# Editing a minibinder against a bacterial heme-binding protein

Target, a bacterial heme-binding protein: MSTLTLAAAEEIADAAHRHAQEVGKAVSVAVVDAGGFPVAIRRADGARPLTPDIARAKAYTAAIMQRPGAMLKKWQESQPVFFSQLSQLPGAAMPILATEGSVTIKKDGEVIGGLGIAGGTADEDQRIADAVLRSLGYEMEFAAWGVSGTPAGKEA

Starting binder: MPEELKGQSPMVEQYASYEFADLETGQEVTVSTPEGRAKLKRIAEKALAEFEADPESANSPSDQESIEDLREFIAFLSQ

Structure prediction before any mutation:
């Protein structure tokens, strides 16, 4: 697939719920496009009521900031007022959540969307997100390993 | 062992073709230098320990794939 479609977003969400079920977790999943607009938001039975909004904010963050939410944690820690202000910009559709379970969806090195997982622990949400990317053949970011990966020869 | 990486698992070849950054520090780490390999090994060993300490990972096919990939990559980095 060359662009993020509803069909792709549904496939991503299906994979996310499957991987969460493998570890006994009920999660909410959000898939947004490159502009951060939601394409699919799904709450599994038993996932807590706030998790769809958290998942959407995570997906939004990855898409808009063009990098995994976990990668933003050091920046947020060093400039917490700035990150609070980012969440309050007049045009912001969602808060910026610089945390795990927030990954980019990439095609040919370009971010075409964002994926957010909420409902497990931070590490669990991240591992579910990475499993989705792996199982569907999207470019990996390896954030569950504690790194951000880019194919050699590409500009970050 | 770049030639050994060629013809190993597709995942090991993928990792060897990637440039990495440590998420905690933002520092670039790569397999092409002794310093980068040592740093990646420490990061990969920490990740492996975290997967292995989680009892739910034993019942997760996707976590077991990550564990296998991490073990292969650590073995490469240990040479």
């Amino acid at each position: 697939m060359s662009t993020l479609t509803l069909a792709a977003a549904e496939e991503i969400a299906d994979a996310a719920h499957r991987h969460a079920q493998e570890v006994g977790k009920a999660v909410s999943v959000a898939v947004v496009d490159a502009g951060g607009f939601p394409v699919a938001i799904r709450r599994a039975d038993g996932a807590r009521p706030l998790t769809p909004d958290i998942a959407r904010a995570k997906a939004y963050t990855a898409a808009i900031m063009q990098r995994p939410g976990a990668m933003l944690k050091k920046w947020q820690e060093s400039q917490p007022v700035f990150f609070s202000q980012l969440s309050q910009l007049p045009g912001a559709a969602m808060p910026i959540l610089a945390t795990e379970g927030s990954v980019t969806i990439k095609k040919d090195g370009e971010v075409i969307g964002g994926l957010g997982i909420a409902g497990g622990t931070a590490d669990e949400d991240q591992r579910i997100a990475d499993a989705v990317l792996r199982s569907l053949g999207y470019e990996m970011e390896f954030a569950a390993w504690g790194v951000s990966g880019t194919p050699a020869g590409k500009e970050a | 062992m770049p030639e050994e990486l060629k013809g190993q698992s597709p995942m090991v070849e993928q990792y060897a073709s990637y440039e990495f950054a440590d998420l905690e520090t933002g520092q670039e780490v790569t397999v092409s230098t002794p310093e980068g390999r040592a740093k990646l090994k420490r990061i990969a060993e920490k990740a492996l320990a975290e997967f292995e300490a989680d009892p739910e990972s034993a019942n997760s096919p996707s976590d077991q794939e990550s564990i296998e990939d991490l073990r292969e990559f650590i073995a490469f980095l240990s040479q």

Every structure and effect described here is computed rather than measured, and rests on how a structure prediction rates the interface.

## Variant 1: Y15L

Problem: Binder Tyr15, in helix 1, becomes the smaller, nonaromatic leucine. The starting design has no reliable placement on the target, so the tyrosine's partners are unknown. What happens?

Solution: Computed binding goes down. The variant cannot be placed reliably either, so no contact explains the drop. The starting sequence remains the working design.

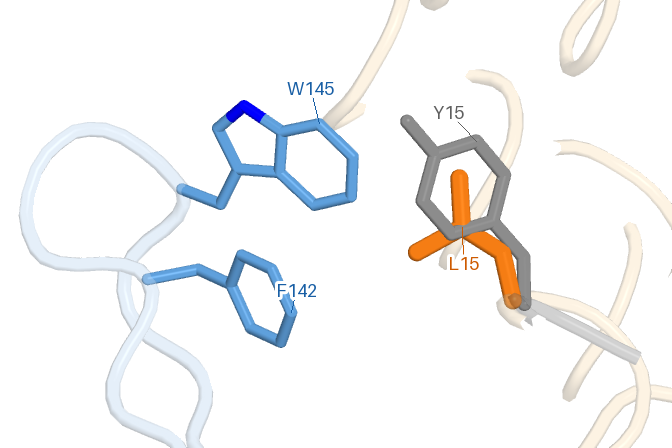
Y15L near target Phe142 and Trp145, with the old binder overlaid on the new pose; the old side chain is gray, the new one orange and target residues blue. Throughout, dashed lines are the polar contacts of just the one model drawn; some don't hold up in repeat predictions, and the text doesn't count them.

## Variant 2: M11A and S17I

Problem: In the binder's helix 1, Met11 shrinks to alanine and Ser17 becomes the branched, hydrophobic isoleucine. Neither original residue has known partners. How does the pair fare?

Solution: This variant is expected to be a weaker binder and is dropped. Its position on the target is uncertain, and the effects of the two edits cannot be separated.

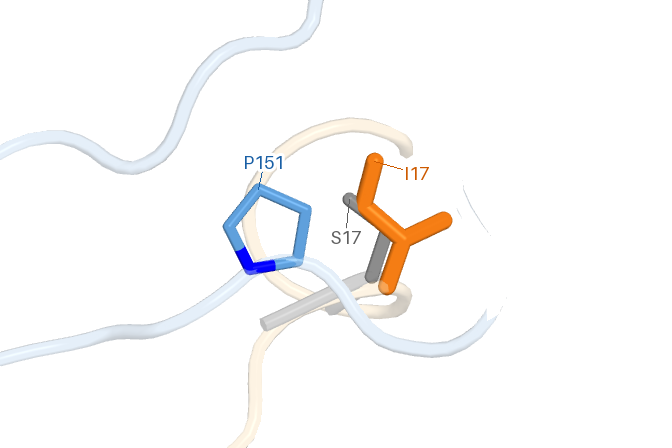
S17I beside target Pro151, with the old binder overlaid on the new pose.

## Variant 3: D69F

Problem: Binder Asp69, in helix 4 and without assignable contacts, trades its negative charge for a phenylalanine ring. Which way does computed binding move?

Solution: It goes down, and Asp69 stays. The added hydrophobic surface yields no dependable arrangement of the two proteins, leaving the cause open.

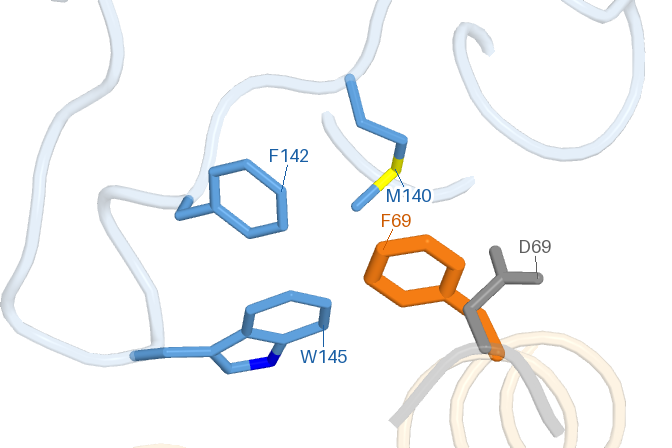
D69F with target Met140, Phe142 and Trp145, the old binder overlaid on the new pose.

## Variant 4: F20R

Problem: Flexible, positively charged arginine replaces binder Phe20 in strand 1, a ring whose partners are undetermined. What is predicted?

Solution: A weaker binder is expected, so the edit is discarded. Losing a hydrophobic ring may be the cost, but there are no trustworthy contacts to confirm it.

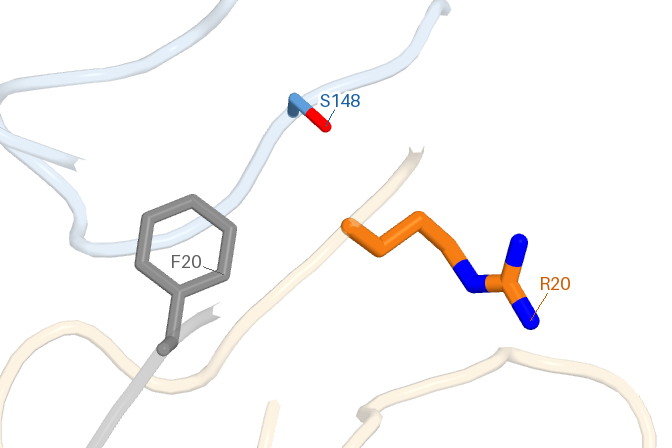
F20R next to target Ser148, with the old binder overlaid on the new pose.

## Variant 5: F20L

Problem: The same binder residue, Phe20, becomes leucine, which is hydrophobic but has no ring. What follows?

Solution: Computed binding falls, and the binder's placement stays unresolved. Together with the arginine result, this suggests that the ring's size or shape matters beyond its hydrophobicity. Phe20 is retained.

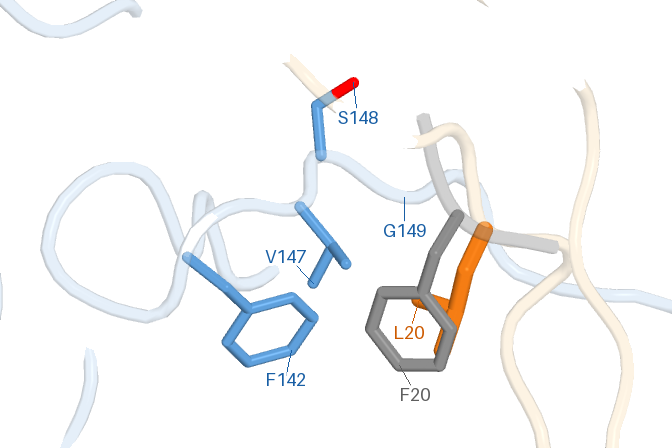
F20L among target Phe142, Val147, Ser148 and Gly149.

## Variant 6: E65D

Problem: Binder Glu65, in helix 4, becomes aspartate, which carries the same charge on a shorter side chain. Its contacts in the starting design are unknown. What is the effect?

Solution: The variant is expected to bind more weakly and is set aside. Without a credible model of the complex, the loss cannot be traced to an interaction.

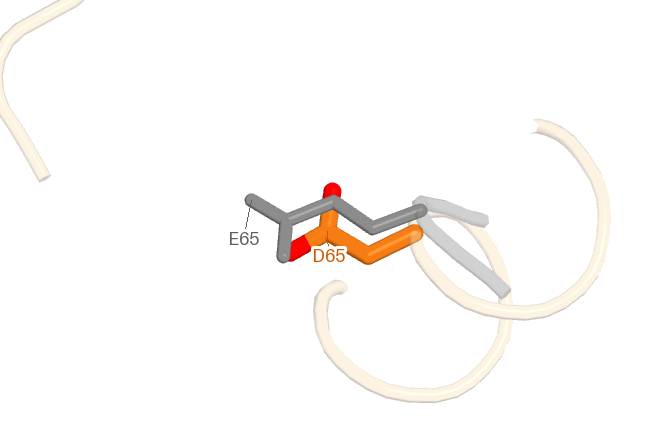
E65D, with the old binder overlaid on the new pose and no target residue near enough to draw.

## Variant 7: V29L

Problem: Binder Val29, in strand 2 and also without known partners, grows by one carbon to leucine. How does the prediction respond?

Solution: Computed binding goes up sharply, and the binder now takes a defined position on the target. Leu29 itself makes no consistent target contact, so the effect is probably indirect, perhaps through packing within the binder that steadies its strands. V29L enters the working design.

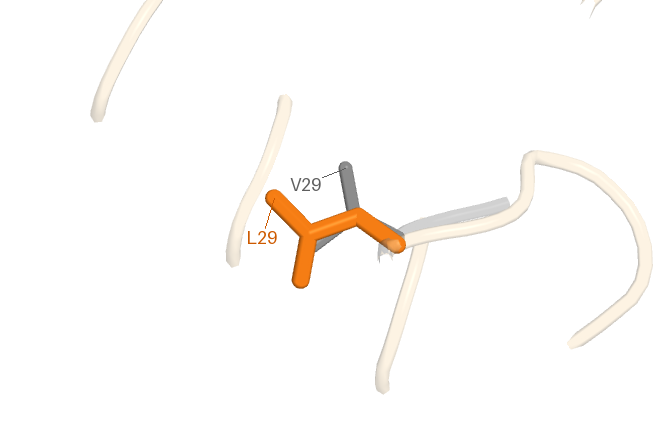
V29L, with no target residue near enough to draw.

## Variant 8: F20Q

Problem: In the working design, binder Phe20 rests against target Phe142, Val147 and Gly149. What does polar glutamine do in its place?

Solution: It gives what is expected to be a much weaker binder, with no reliable placement. This nonpolar patch probably suits a broad aromatic ring better than an amide, in keeping with the arginine and leucine results. Phe20 stays.

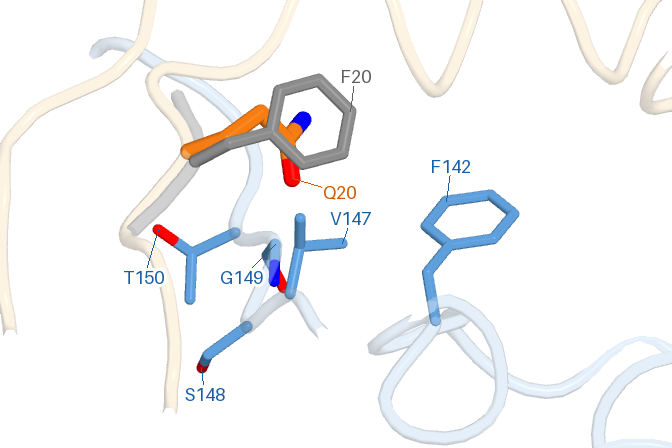
F20Q overlaid on the earlier design's pose, with target Phe142, Val147, Ser148, Gly149 and Thr150.

## Variant 9: S62K

Problem: Binder Ser62, in helix 4, hydrogen-bonds to target His19 and Glu22, and its backbone also bonds to Glu22. How does long, positively charged lysine compare?

Solution: Computed binding drops steeply, and the complex loses its defined arrangement. Lysine could in principle pair with Glu22, but it is probably too long to reproduce serine's close hydrogen bonds. The edit is dropped.

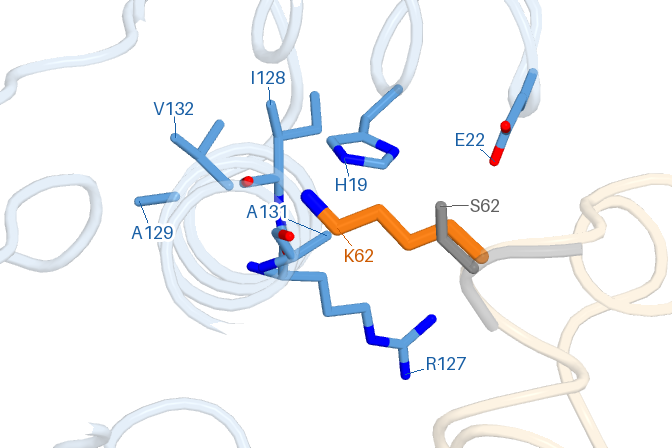
S62K overlaid on the earlier design's pose, with target residues including His19, Glu22, Arg127 and Ala131.

## Variant 10: M11Q and F20Q

Problem: Binder Met11 lies against target Arg134, Met140 and Phe142, while binder Phe20 meets target Phe142, Val147 and Gly149. What happens when both become glutamine?

Solution: A far weaker binder is expected, and neither edit is kept. No new contacts can be assigned. Because F20Q alone already causes a large loss, this variant says little about M11Q.

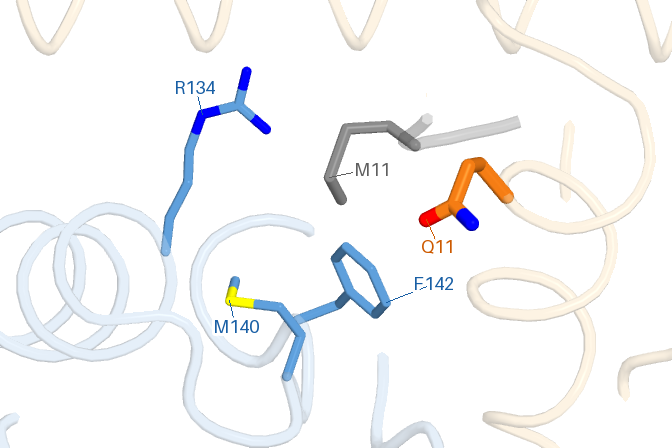
M11Q overlaid on the earlier design's pose, with target Arg134, Met140 and Phe142.

## Variant 11: S62D

Problem: Binder Ser62, the hydrogen-bond partner of target His19 and Glu22, becomes short, negatively charged aspartate. What is the outcome?

Solution: Computed binding goes down a long way, leaving the placement uncertain. Aspartate may repel Glu22, but with both charges faring badly, a need for serine's small, neutral hydroxyl is the likelier shared explanation. Ser62 remains.

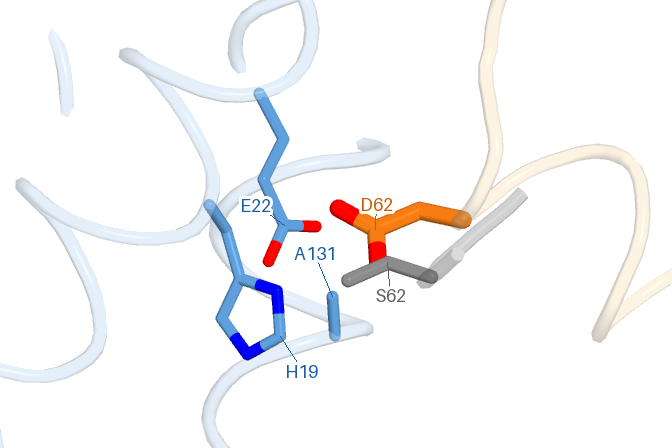
S62D with target His19, Glu22 and Ala131.

## Variant 12: P61Y

Problem: Binder Pro61, at the start of helix 4, sits against target Glu22. What comes of replacing it with tyrosine?

Solution: The variant is expected to be a much weaker binder, and its contacts cannot be read with confidence. Compact, rigid proline may shape the helix end that presents binder Ser62, a job for which bulky tyrosine seems ill suited. Pro61 is kept.

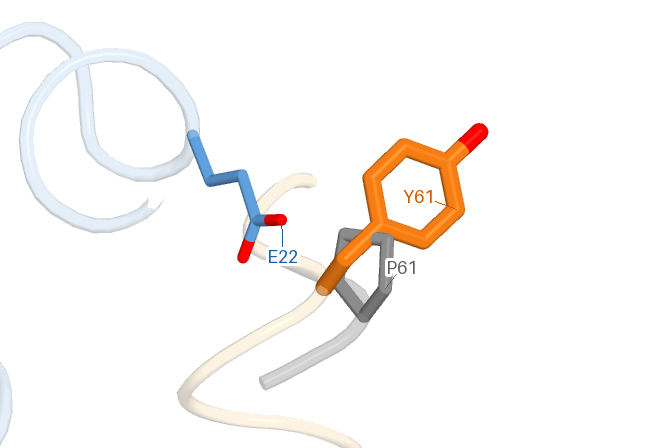
P61Y overlaid on the earlier design's pose, beside target Glu22.

## Variant 13: E65D

Problem: With Leu29 in the working design, binder Glu65 lies along target Arg134 and forms a salt bridge with it. How does aspartate fare in this setting?

Solution: Computed binding falls heavily, and no dependable pose remains. The charge is unchanged, so the likely issue is reach: aspartate may be too short to meet Arg134 well. Glu65 stays, having been favored in both backgrounds.

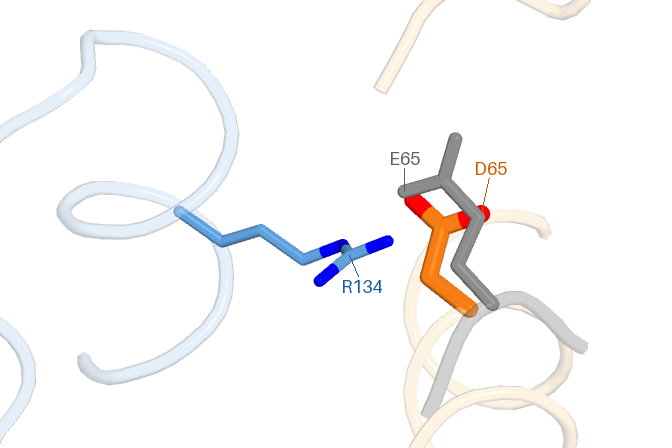
E65D overlaid on the earlier design's pose, beside target Arg134.

## Variant 14: Y18D

Problem: Binder Tyr18, in strand 1, hydrogen-bonds to the backbone of target Met140 and nestles among Met140, Phe142, Gly149, Thr150 and Pro151. What if it becomes aspartate?

Solution: A much weaker binder is expected, one that cannot be positioned reliably. Aspartate probably lacks both the surface to cover this patch and a donor for the hydrogen bond. The edit is discarded.

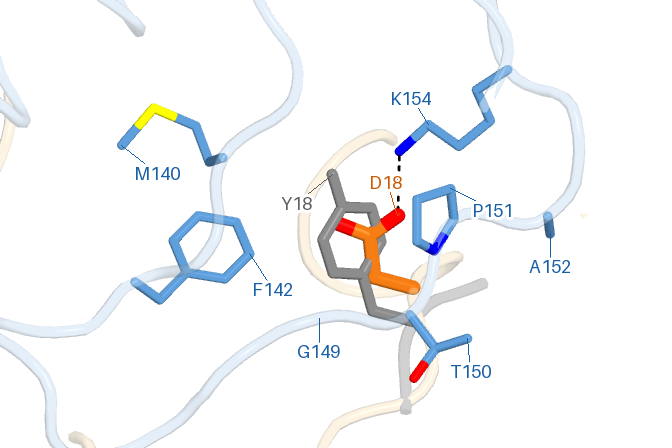
Y18D with target residues including Met140, Phe142, Gly149, Thr150 and Pro151.

## Variant 15: Q27E

Problem: Binder Gln27, in strand 2, has no lasting contact with the target. It becomes glutamate, similar in shape but negatively charged. What changes?

Solution: Computed binding goes up, and Q27E joins V29L in the working design. Glu27 has no regular target partner either, and binder Gln14 stops touching target Met140. The contacts do not explain the gain.

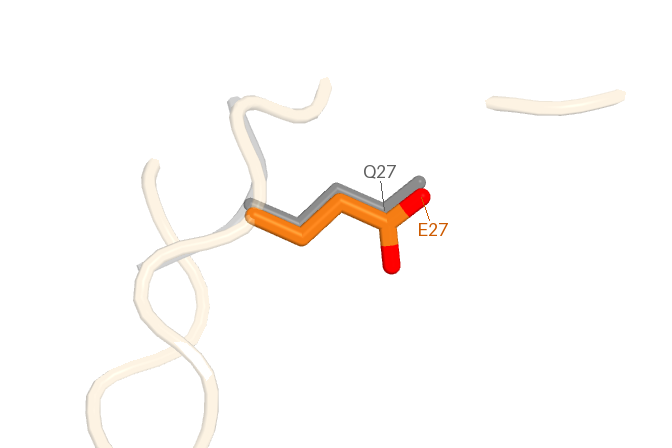
Q27E, with no target residue near enough to draw.

## Variant 16: E13Q and Y15L

Problem: In helix 1, binder Glu13, which has no consistent target partner, becomes neutral glutamine. Binder Tyr15, which leans on target Phe142 and Trp145, becomes leucine. What is their joint effect?

Solution: The variant is expected to be a stronger binder, and both edits are carried forward. Gln13 still has no consistent partner, Leu15 meets the same aromatic pair, and binder Ser60 loses its hydrogen bond to target Glu22. Leucine plausibly suits those nonpolar rings, yet Y15L alone lowers computed binding in the starting design. Either E13Q or the changed background could account for the difference, so neither edit earns the credit alone.

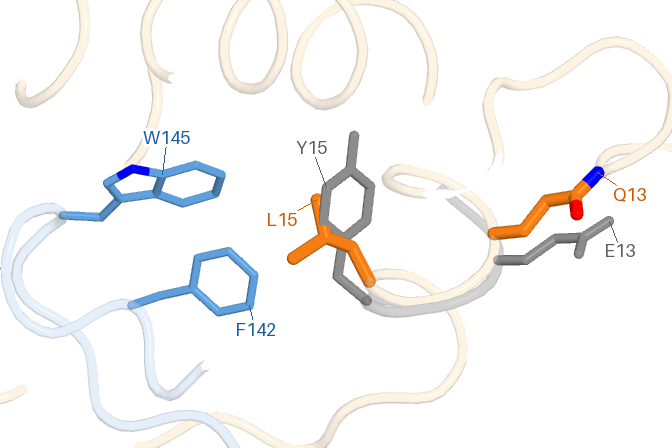
Y15L and E13Q, with target Phe142 and Trp145.

## Variant 17: S60Q

Problem: Binder Ser60, in the loop before helix 4, only grazes target Glu22 and Val23. What does the longer glutamine do here?

Solution: Computed binding goes down sharply. Gln60 settles against target Val23 and binder Ser66 gains a hydrogen bond to target Arg134. However, binder Glu56 leaves Val23, binder Pro61 leaves Glu22, and binder Ser62 loses its backbone hydrogen bond to Glu22. The larger side chain seems to displace its neighbors, so Ser60 stays.

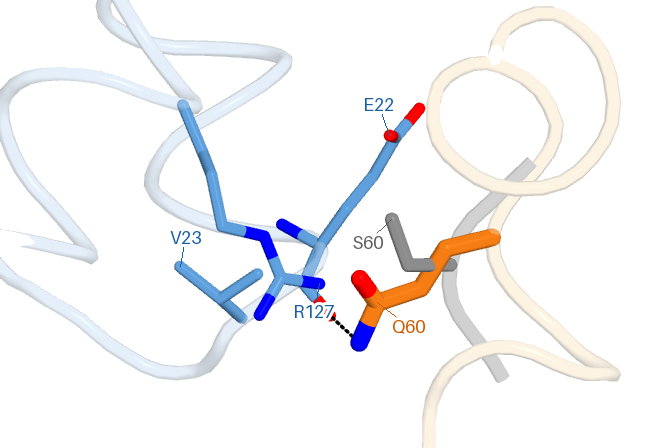
S60Q with target Glu22, Val23 and Arg127.

## Variant 18: S62Q

Problem: Binder Ser62 now hydrogen-bonds to target Glu22 through both side chain and backbone. Glutamine is also neutral and polar, but longer. How does it compare?

Solution: It is expected to make a far weaker binder and is not kept. Gln62 bonds to the backbone of target His19 and touches His19 and Ala131, but the bonds to Glu22 vanish. Taken with lysine and aspartate, this suggests that the site needs serine's small size and hydrogen-bond geometry.

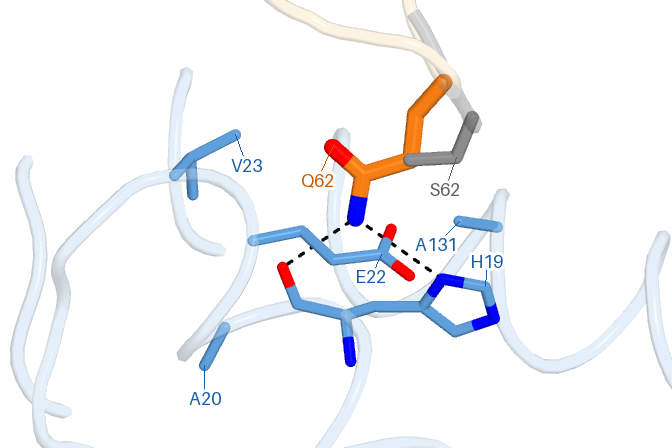
S62Q with target His19, Ala20, Glu22, Val23 and Ala131.

## Variant 19: Y18N

Problem: Binder Tyr18 bonds to the backbone of target Met140 and covers Phe142, Gly149, Thr150 and Pro151. What happens with asparagine, a small, neutral amide?

Solution: Computed binding drops greatly, and Tyr18 is retained. Asn18 reaches only Gly149 and Thr150, while binder Phe73 loses contact with target Trp145. Since asparagine and aspartate both fare badly, the missing ring and its reach probably matter more than charge.

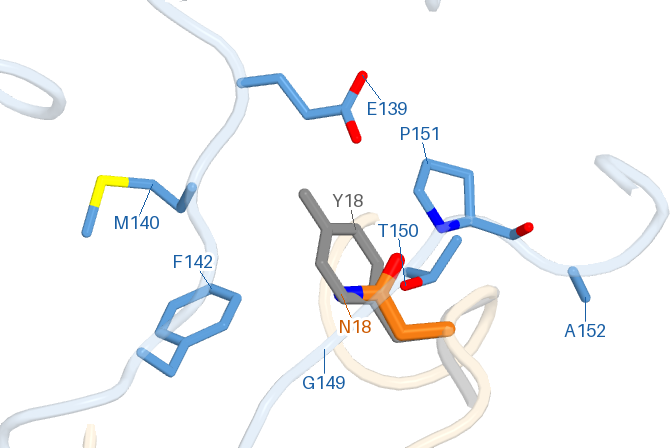
Y18N with target residues including Met140, Phe142, Gly149, Thr150 and Pro151.

## The final design

The best design carries E13Q, Y15L, Q27E and V29L. Its interface is predicted with confidence, and it is expected to be a much stronger binder than the start.

Final binder: MPEELKGQSPMVQQLASYEFADLETGEELTVSTPEGRAKLKRIAEKALAEFEADPESANSPSDQESIEDLREFIAFLSQ

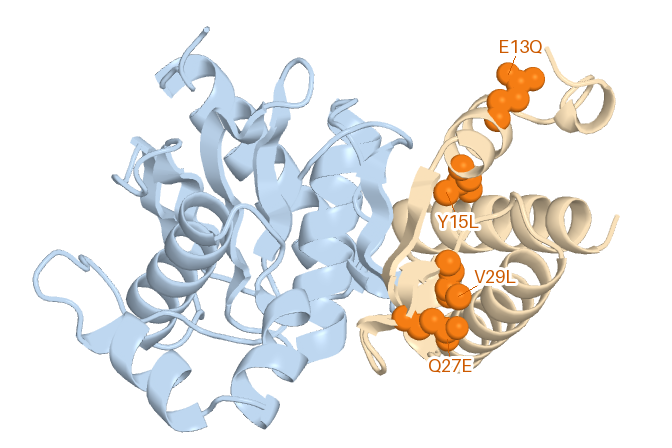
The whole final complex, with the target pale blue, the binder pale orange and side chains that differ from the start as orange spheres.

## What this target wants from a binder

The predictions favor hydrophobic coverage of the target stretch from Met140 to Pro151. The clearest preferences are for aromatic rings at binder positions 18 and 20: tyrosine to span the patch and bond to the Met140 backbone, and phenylalanine against Val147 and Gly149. Binder Met11 and Leu15 also meet target Phe142, while binder Leu15, Ala47, Leu70 and Phe73 gather around target Trp145. Backbone hydrogen bonds join binder Ser17, Glu19, Ala21 and Leu23 to target Ala152, Thr150, Ser148 and Gly146, respectively.

Along the target's helices, the predictions favor closely fitted side chains: compact Ser60, Pro61 and Ser62 on the binder near target Glu22, and a full-length glutamate at position 65 for target Arg134. Binder Asp69 also forms a salt bridge with Arg134. Binder Asp54 and Asp63 do so with target Arg127, though no variant tests them.

The predictions disfavor removing the rings at 18 and 20, enlarging residues 60 to 62 and shortening Glu65, even in cases where a replacement makes new contacts. They also favor binder Leu29 and Glu27, which shows that positions without a steady target contact can still raise computed binding.